Designing a minibinder for ribosomal protein uS10

The target is small ribosomal subunit protein uS10 from Mycoplasmopsis pulmonis.

Target sequence: MKKEKLAMKFKSFDHKLVDDAVKKVLILASKEKIDYSGPIPLPTKREIFTILRSVHVNKKSREQFERRTYKRFIVFNNPGPKFVEILKRTEMPAGVEVEFKVK

Starting binder sequence: DEEEEEIIEIYLEKFEEYDEELEERYESSKKDGDDEEYDEYYAYRLNTALEEIKFVKENIEFFTPEELKEFYKSVRREVYQ

Here is the predicted structure of the unmutated complex.
Amino acid sequence: MKKEKLAMKFKSFDHKLVDDAVKKVLILASKEKIDYSGPIPLPTKREIFTILRSVHVNKKSREQFERRTYKRFIVFNNPGPKFVEILKRTEMPAGVEVEFKVK
Amino acid sequence: DEEEEEIIEIYLEKFEEYDEELEERYESSKKDGDDEEYDEYYAYRLNTALEEIKFVKENIEFFTPEELKEFYKSVRREVYQ
């Protein structure tokens, strides 16, 4: 357990936002010379919502909306406490959810 | 979580088997090149899947059984069309 991995999972409804967040983090990792794996795109979650316009439904009144959640995953090898602090202080674009796991 | 570990080991085995299958298909696609107007794109997809599987295997401890199941289904769908 002297060697640790830090995983970062990124989620967003907007693929541009998630990719920008990933790029920002990787630039920081390069500056700090941190070894990393990825980023890989995890399966995009697709949600389909069907909305009926009125109580007396006609086939033509049905609408469907699709929401996609884009996911990216990075693992840093032996990032050290300095890099972890930098990541925690780094501001992510609005609409991007980030999760950290240490193993 | 002995049950969780068992599921993770099952998916590790599935990824190992699929990895071998994809490598064989990748080598075959280079030799024949026929199905064939899609040869370059198909090879790209196979290689991409191989890289993603490698990442998952090397970092399996960060994945839940549900994530592994979803990833396995997704990568198979992407390659089989």

All structures and binding effects described here are computed, not measured.

The first mutant puts serine in place of Glu52 and phenylalanine in place of Asn59, both in the binder's second helix. Glu52 rests on target Ile40, while Asn59 hydrogen-bonds to target Lys5 and touches Val75. This binder is predicted to bind less avidly than the starting design, which remains the running best. The new ring meets target Lys5, Ser37 and Val75, but serine only grazes the target, and the hydrogen bonds and salt bridge to Lys5 disappear. Those losses may outweigh a new salt bridge from binder Glu70 to target Lys71.

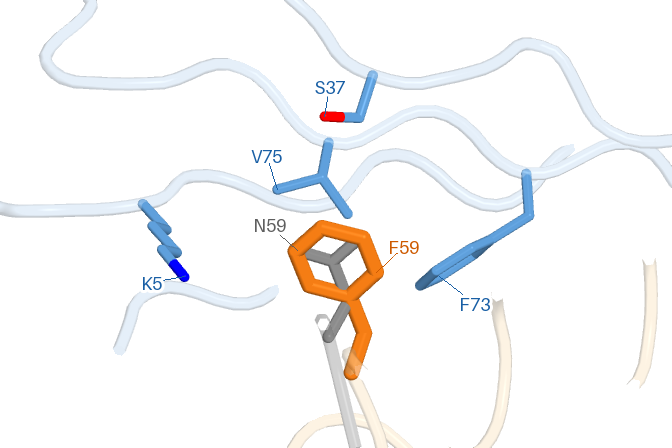
Phenylalanine in place of Asn59, with the old side chain gray, the new one orange, and target Lys5, Ser37, Phe73 and Val75 blue. Here and below, any dashes link polar atoms that lie close in one sampled model; the text goes by what most predictions agree on, which may be fewer bonds.

Next comes aspartate in place of Glu17, a first-helix residue with no lasting target contact. From what the model says, this likely has no effect on binding. Aspartate is just as uninvolved, and the change is dropped.

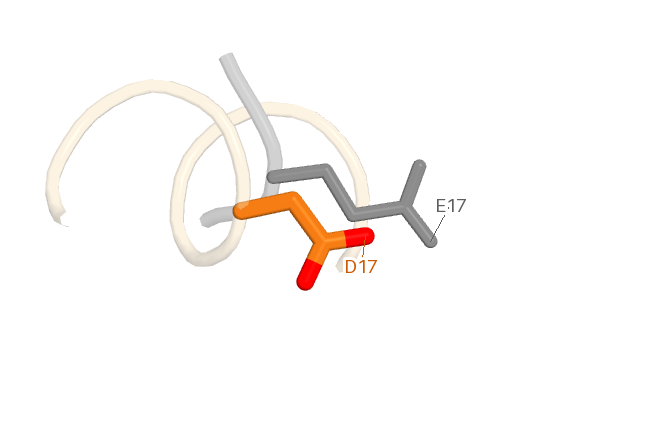
Aspartate in place of Glu17, with no target residue close enough to draw.

In the binder's third helix, leucine goes in place of Glu70 and tyrosine in place of Phe71. Both original residues brush target Pro43. The modelled mutant plausibly binds worse. Tyrosine settles against target Ile40 and Pro43, but binder Glu52, Phe62 and Phe63 each lose a contact, suggesting that the local gain disturbs the wider fit.

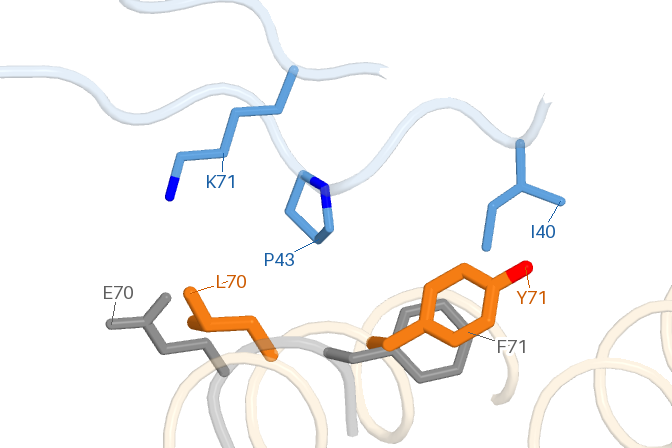
Leucine in place of Glu70 and tyrosine in place of Phe71, near target Ile40, Pro43 and Lys71.

Another mutant has tyrosine in place of Asn59, the partner of target Lys5 and Val75, and glutamine in place of Glu70, beside target Pro43. It is expected to bind far less avidly than the running best. No reliable bound arrangement emerges, though an aromatic ring may again be a poor substitute for asparagine's small amide.

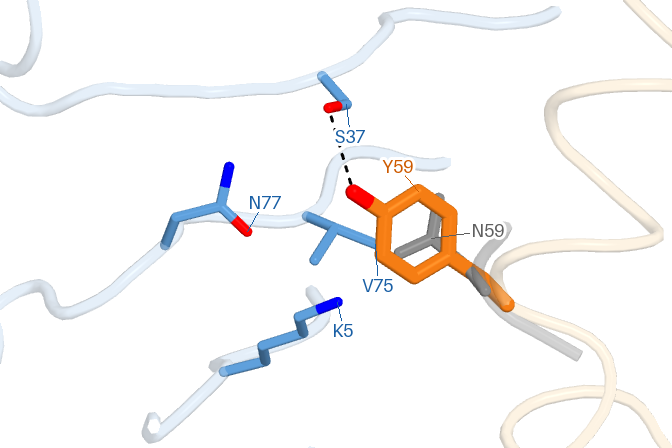
Tyrosine in place of Asn59, near target Lys5, Ser37, Val75 and Asn77.

The next pair is glycine in place of Phe55 and glutamine in place of Glu61, both in the second helix. Phe55 covers target Ser37, Gly38, Ile40, Phe73 and Val75, while Glu61 forms a salt bridge with target Lys5 and touches Lys103. The model says this likely diminishes binding greatly, and it cannot place the binder with confidence. Glycine removes packing and tends to loosen helices, while glutamine removes a charge, so either could be responsible.

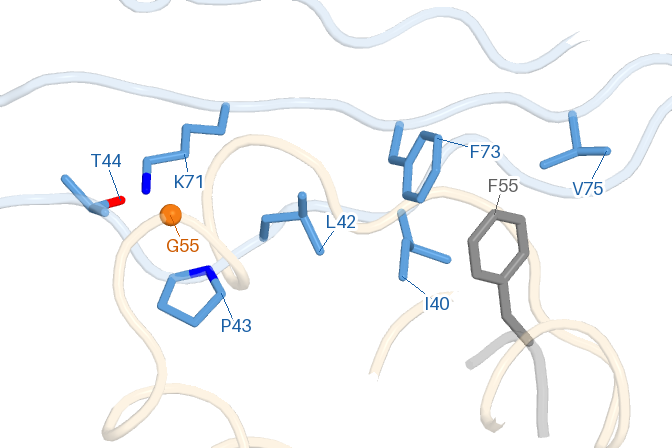
Glycine in place of Phe55, laid onto the earlier design's pose near target Ile40, Phe73 and Val75.

Now methionine goes in place of Ile7, which makes no steady target contact from the first helix, and isoleucine in place of Phe55, over the target's Ile40 patch. By prediction, this binder plausibly binds better, and both changes carry forward in the new running best. Ile55 keeps contact with target Ser37 and Ile40, and binder Asn59 now reaches target Phe73, though binder Phe62 loses some packing. A smaller hydrophobic side chain may let the helix seat differently, but neither change is tested alone.

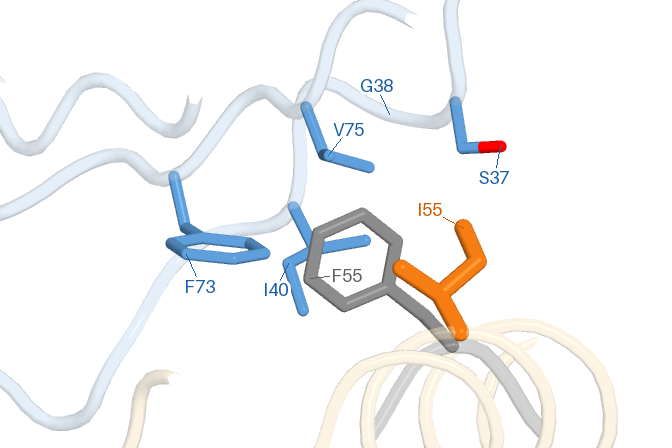
Isoleucine in place of Phe55, near target Ser37, Gly38, Ile40, Phe73 and Val75.

The following mutant has leucine in place of Phe62 and methionine in place of Phe63. Phe62, ending the second helix, lies among target Lys5, Ala7, Phe73, Lys101 and Lys103. Binder Phe63, in the adjoining loop, touches target Leu42 and Phe73. Predicted binding is far less avid than for the running best. Leucine loses target Phe73, methionine loses target Leu42, and binder Glu61 loses its salt bridge. This surface seems to need the shape of the rings as well as their hydrophobicity.

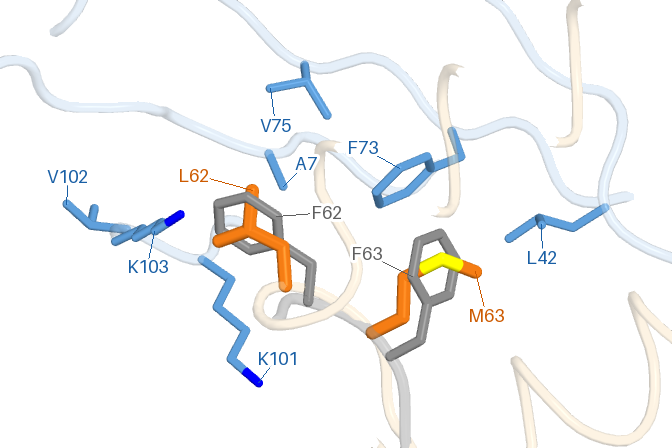
Leucine in place of Phe62 and methionine in place of Phe63, near target Ala7, Leu42, Phe73 and Val75.

Arginine in place of Glu78 reverses a third-helix charge that has no stable target partner. According to the model, binding is likely unaffected. Arginine finds no partner either, and the change is not kept.

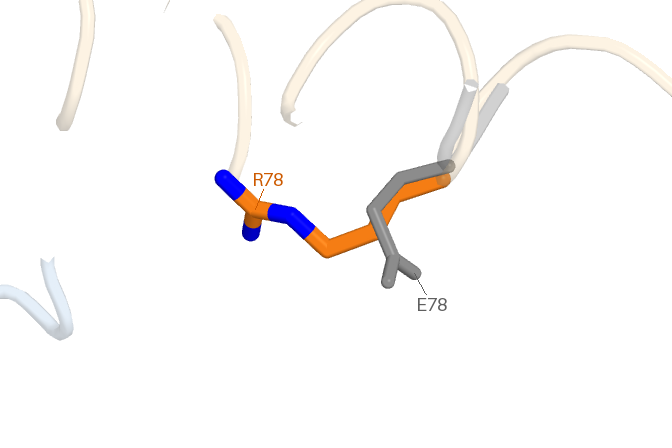
Arginine in place of Glu78, with no target residue near enough to show.

Alanine in place of Val56 trims a second-helix residue that grazes target Ile40. The modelled binder plausibly binds worse. Alanine has no lasting target contact, and although other contacts appear elsewhere, the shorter side chain may leave this spot underfilled.

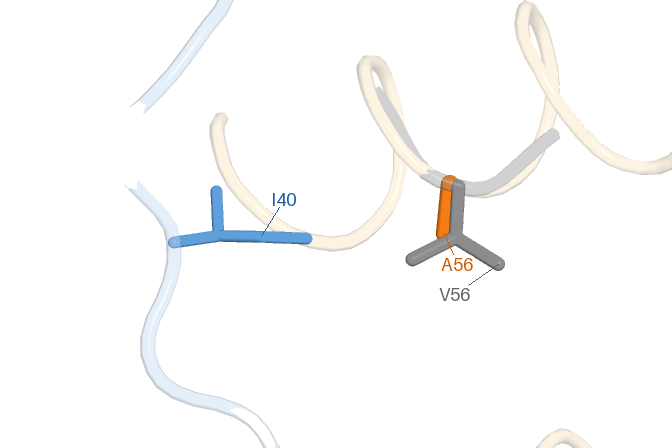
Alanine in place of Val56, beside target Ile40.

Lysine then goes in place of both Glu52, which now rests on target Ile40 and Pro41, and binder Asn59, which meets target Lys5, Phe73 and Val75. This mutant is expected to bind far less avidly than the running best. Its position on the target is uncertain, but the added positive charge may be unwelcome on a lysine-rich surface.

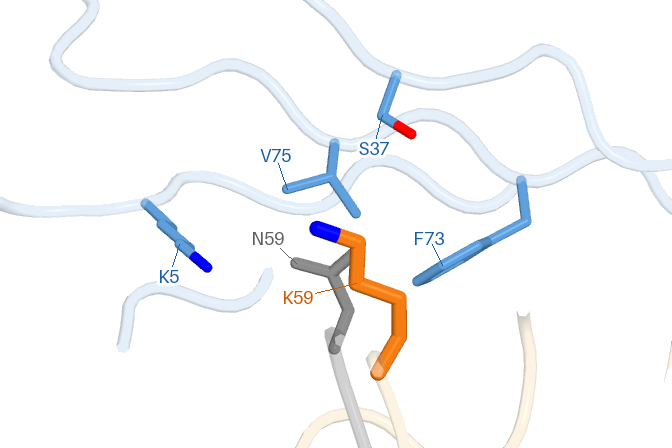
Lysine in place of Asn59, near target Lys5, Ser37, Phe73 and Val75.

Another pairing puts valine in place of Glu52, on target Ile40 and Pro41, and leucine in place of Glu70, which now leans on target Pro43. From what the model says, this likely diminishes binding. Valine retains only Ile40 and leucine merely skims Pro43, so these branched side chains may lack glutamate's reach.

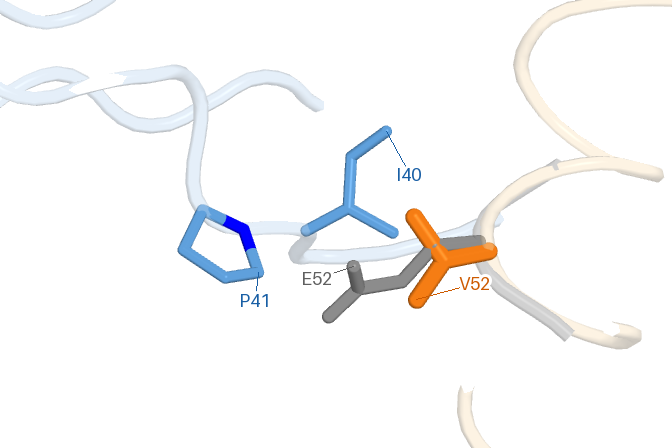
Valine in place of Glu52, near target Ile40 and Pro41.

Serine in place of Phe62 changes the residue nestled among target Ala7, Phe73 and the surrounding lysines. By prediction, the binder plausibly binds much worse. Serine keeps the backbone hydrogen bond to target Lys9 and still touches Phe73, but the ring's other packing vanishes, as do the hydrogen bonds to target Lys5. This single change points to the ring as an anchor.

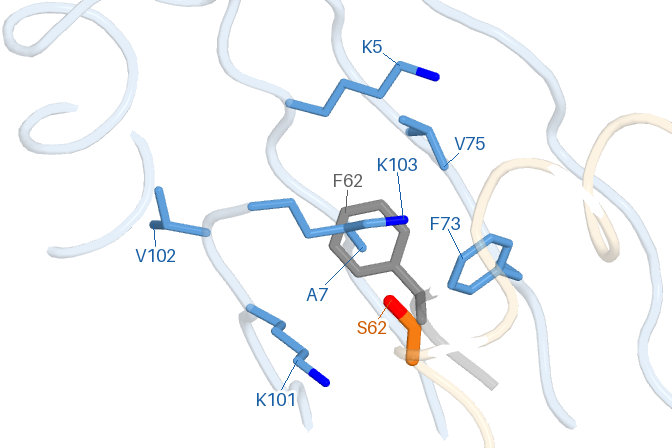
Serine in place of Phe62, near target Lys5, Ala7, Phe73, Lys101 and Lys103.

Next are aspartate in place of Phe63, which sits on target Leu42 and Phe73, and isoleucine in place of Phe71, which brushes target Leu42 and Pro43. The binder is predicted to bind far less avidly than the running best. No dependable complex forms in the model. A charge against that hydrophobic patch would probably be costly, though isoleucine may contribute too.

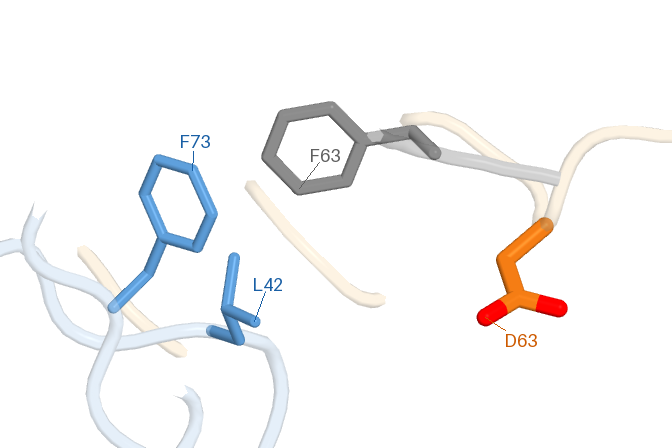
Aspartate in place of Phe63, laid onto the earlier design's pose near target Leu42 and Phe73.

Arginine in place of Phe71 alters that light contact with target Leu42 and Pro43 on its own. The model says this likely diminishes binding sharply. Arginine gains a hydrogen bond to the backbone of target Pro41, so the contacts do not explain the result. Perhaps phenylalanine supports the binder's own helix packing.

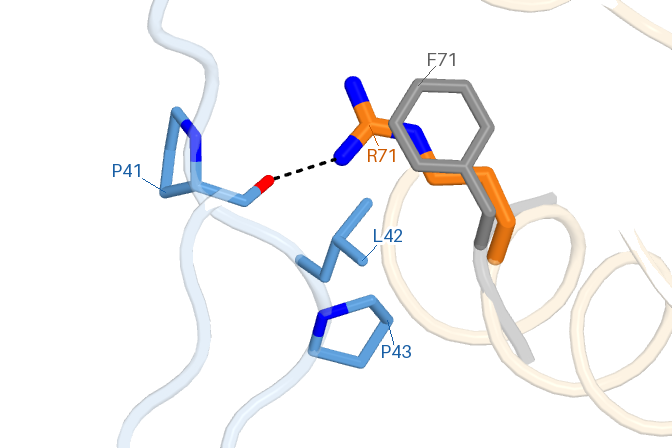
Arginine in place of Phe71, near target Pro41, Leu42 and Pro43.

Tyrosine in place of Phe63 and methionine in place of Phe71 revisit the two binder rings beside target Leu42. The modelled mutant plausibly binds far worse. It has no trustworthy placement on the target. Even these mild changes may upset a close nonpolar fit, although their effects cannot be separated.

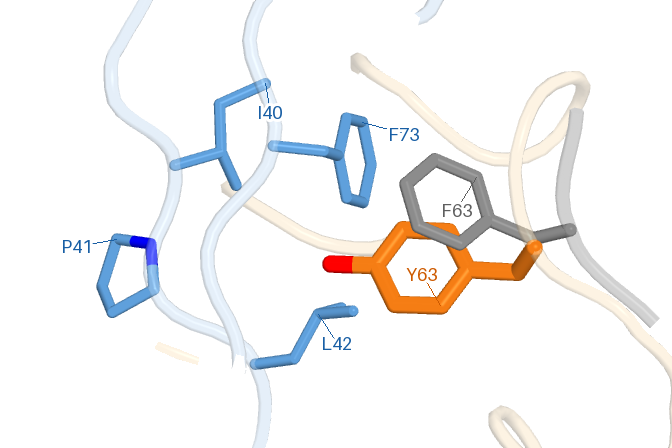
Tyrosine in place of Phe63, near target Ile40, Pro41, Leu42 and Phe73.

Glycine in place of Ser74 removes a third-helix side chain that rests on target Pro43. This binder is expected to bind less avidly than the running best. Glycine makes no steady contact, and both the lost packing and a more flexible helix could account for the drop.

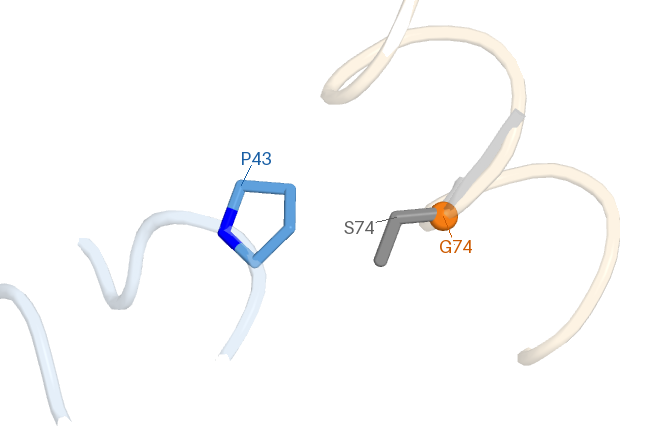
Glycine in place of Ser74, beside target Pro43.

Histidine in place of Val56 changes the residue that grazes target Ile40. From what the model says, this likely enhances binding, and the mutant becomes the running best. Histidine lightly touches both Ile40 and Leu42 of the target, while binder Ile55 loses target Ser37. Given the alanine result, extra bulk may help here, though such faint contacts are only a partial explanation.

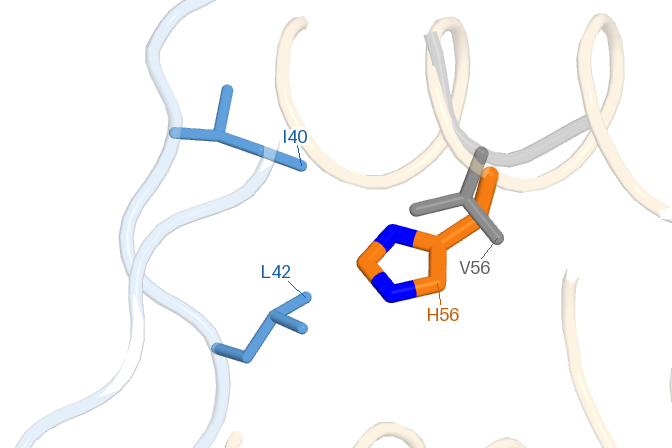
Histidine in place of Val56, near target Ile40 and Leu42.

The overall best design has methionine in place of Ile7, isoleucine in place of Phe55 and histidine in place of Val56. It is predicted to bind far better than the starting design, with a confidently modelled interface.

Final sequence: DEEEEEMIEIYLEKFEEYDEELEERYESSKKDGDDEEYDEYYAYRLNTALEEIKIHKENIEFFTPEELKEFYKSVRREVYQ

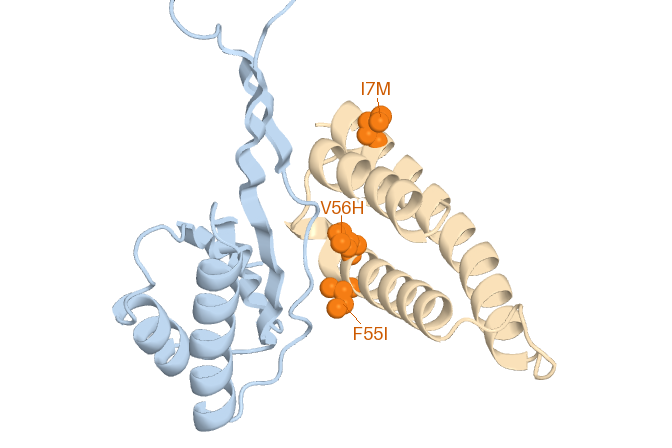
The final complex, with the target pale blue, the binder pale orange and the changed side chains as orange spheres.

The predictions favor a hydrophobic center with a polar, acidic rim. At the center, they prefer phenylalanine at binder position 62, against the target strands around Ala7 and Phe73, and at position 63, against target Leu42 and Phe73. Binder Phe71 is also worth keeping despite its slight contact. Near target Ile40, the favored binder has a compact hydrophobic isoleucine at 55 and histidine at 56.

Around the rim, target Lys5 is held by binder Asn59, Glu61 and the backbone of Glu58, while target Lys9 pairs with binder Glu67. The binder's long Glu52 and Glu70 and small Ser74 rest along the target loop from Ile40 to Pro43. The predictions argue against replacing the three phenylalanines, shrinking positions 56 or 74, or adding positive charge at the interface. On the evidence of paired changes, they also disfavor aromatic rings at position 59.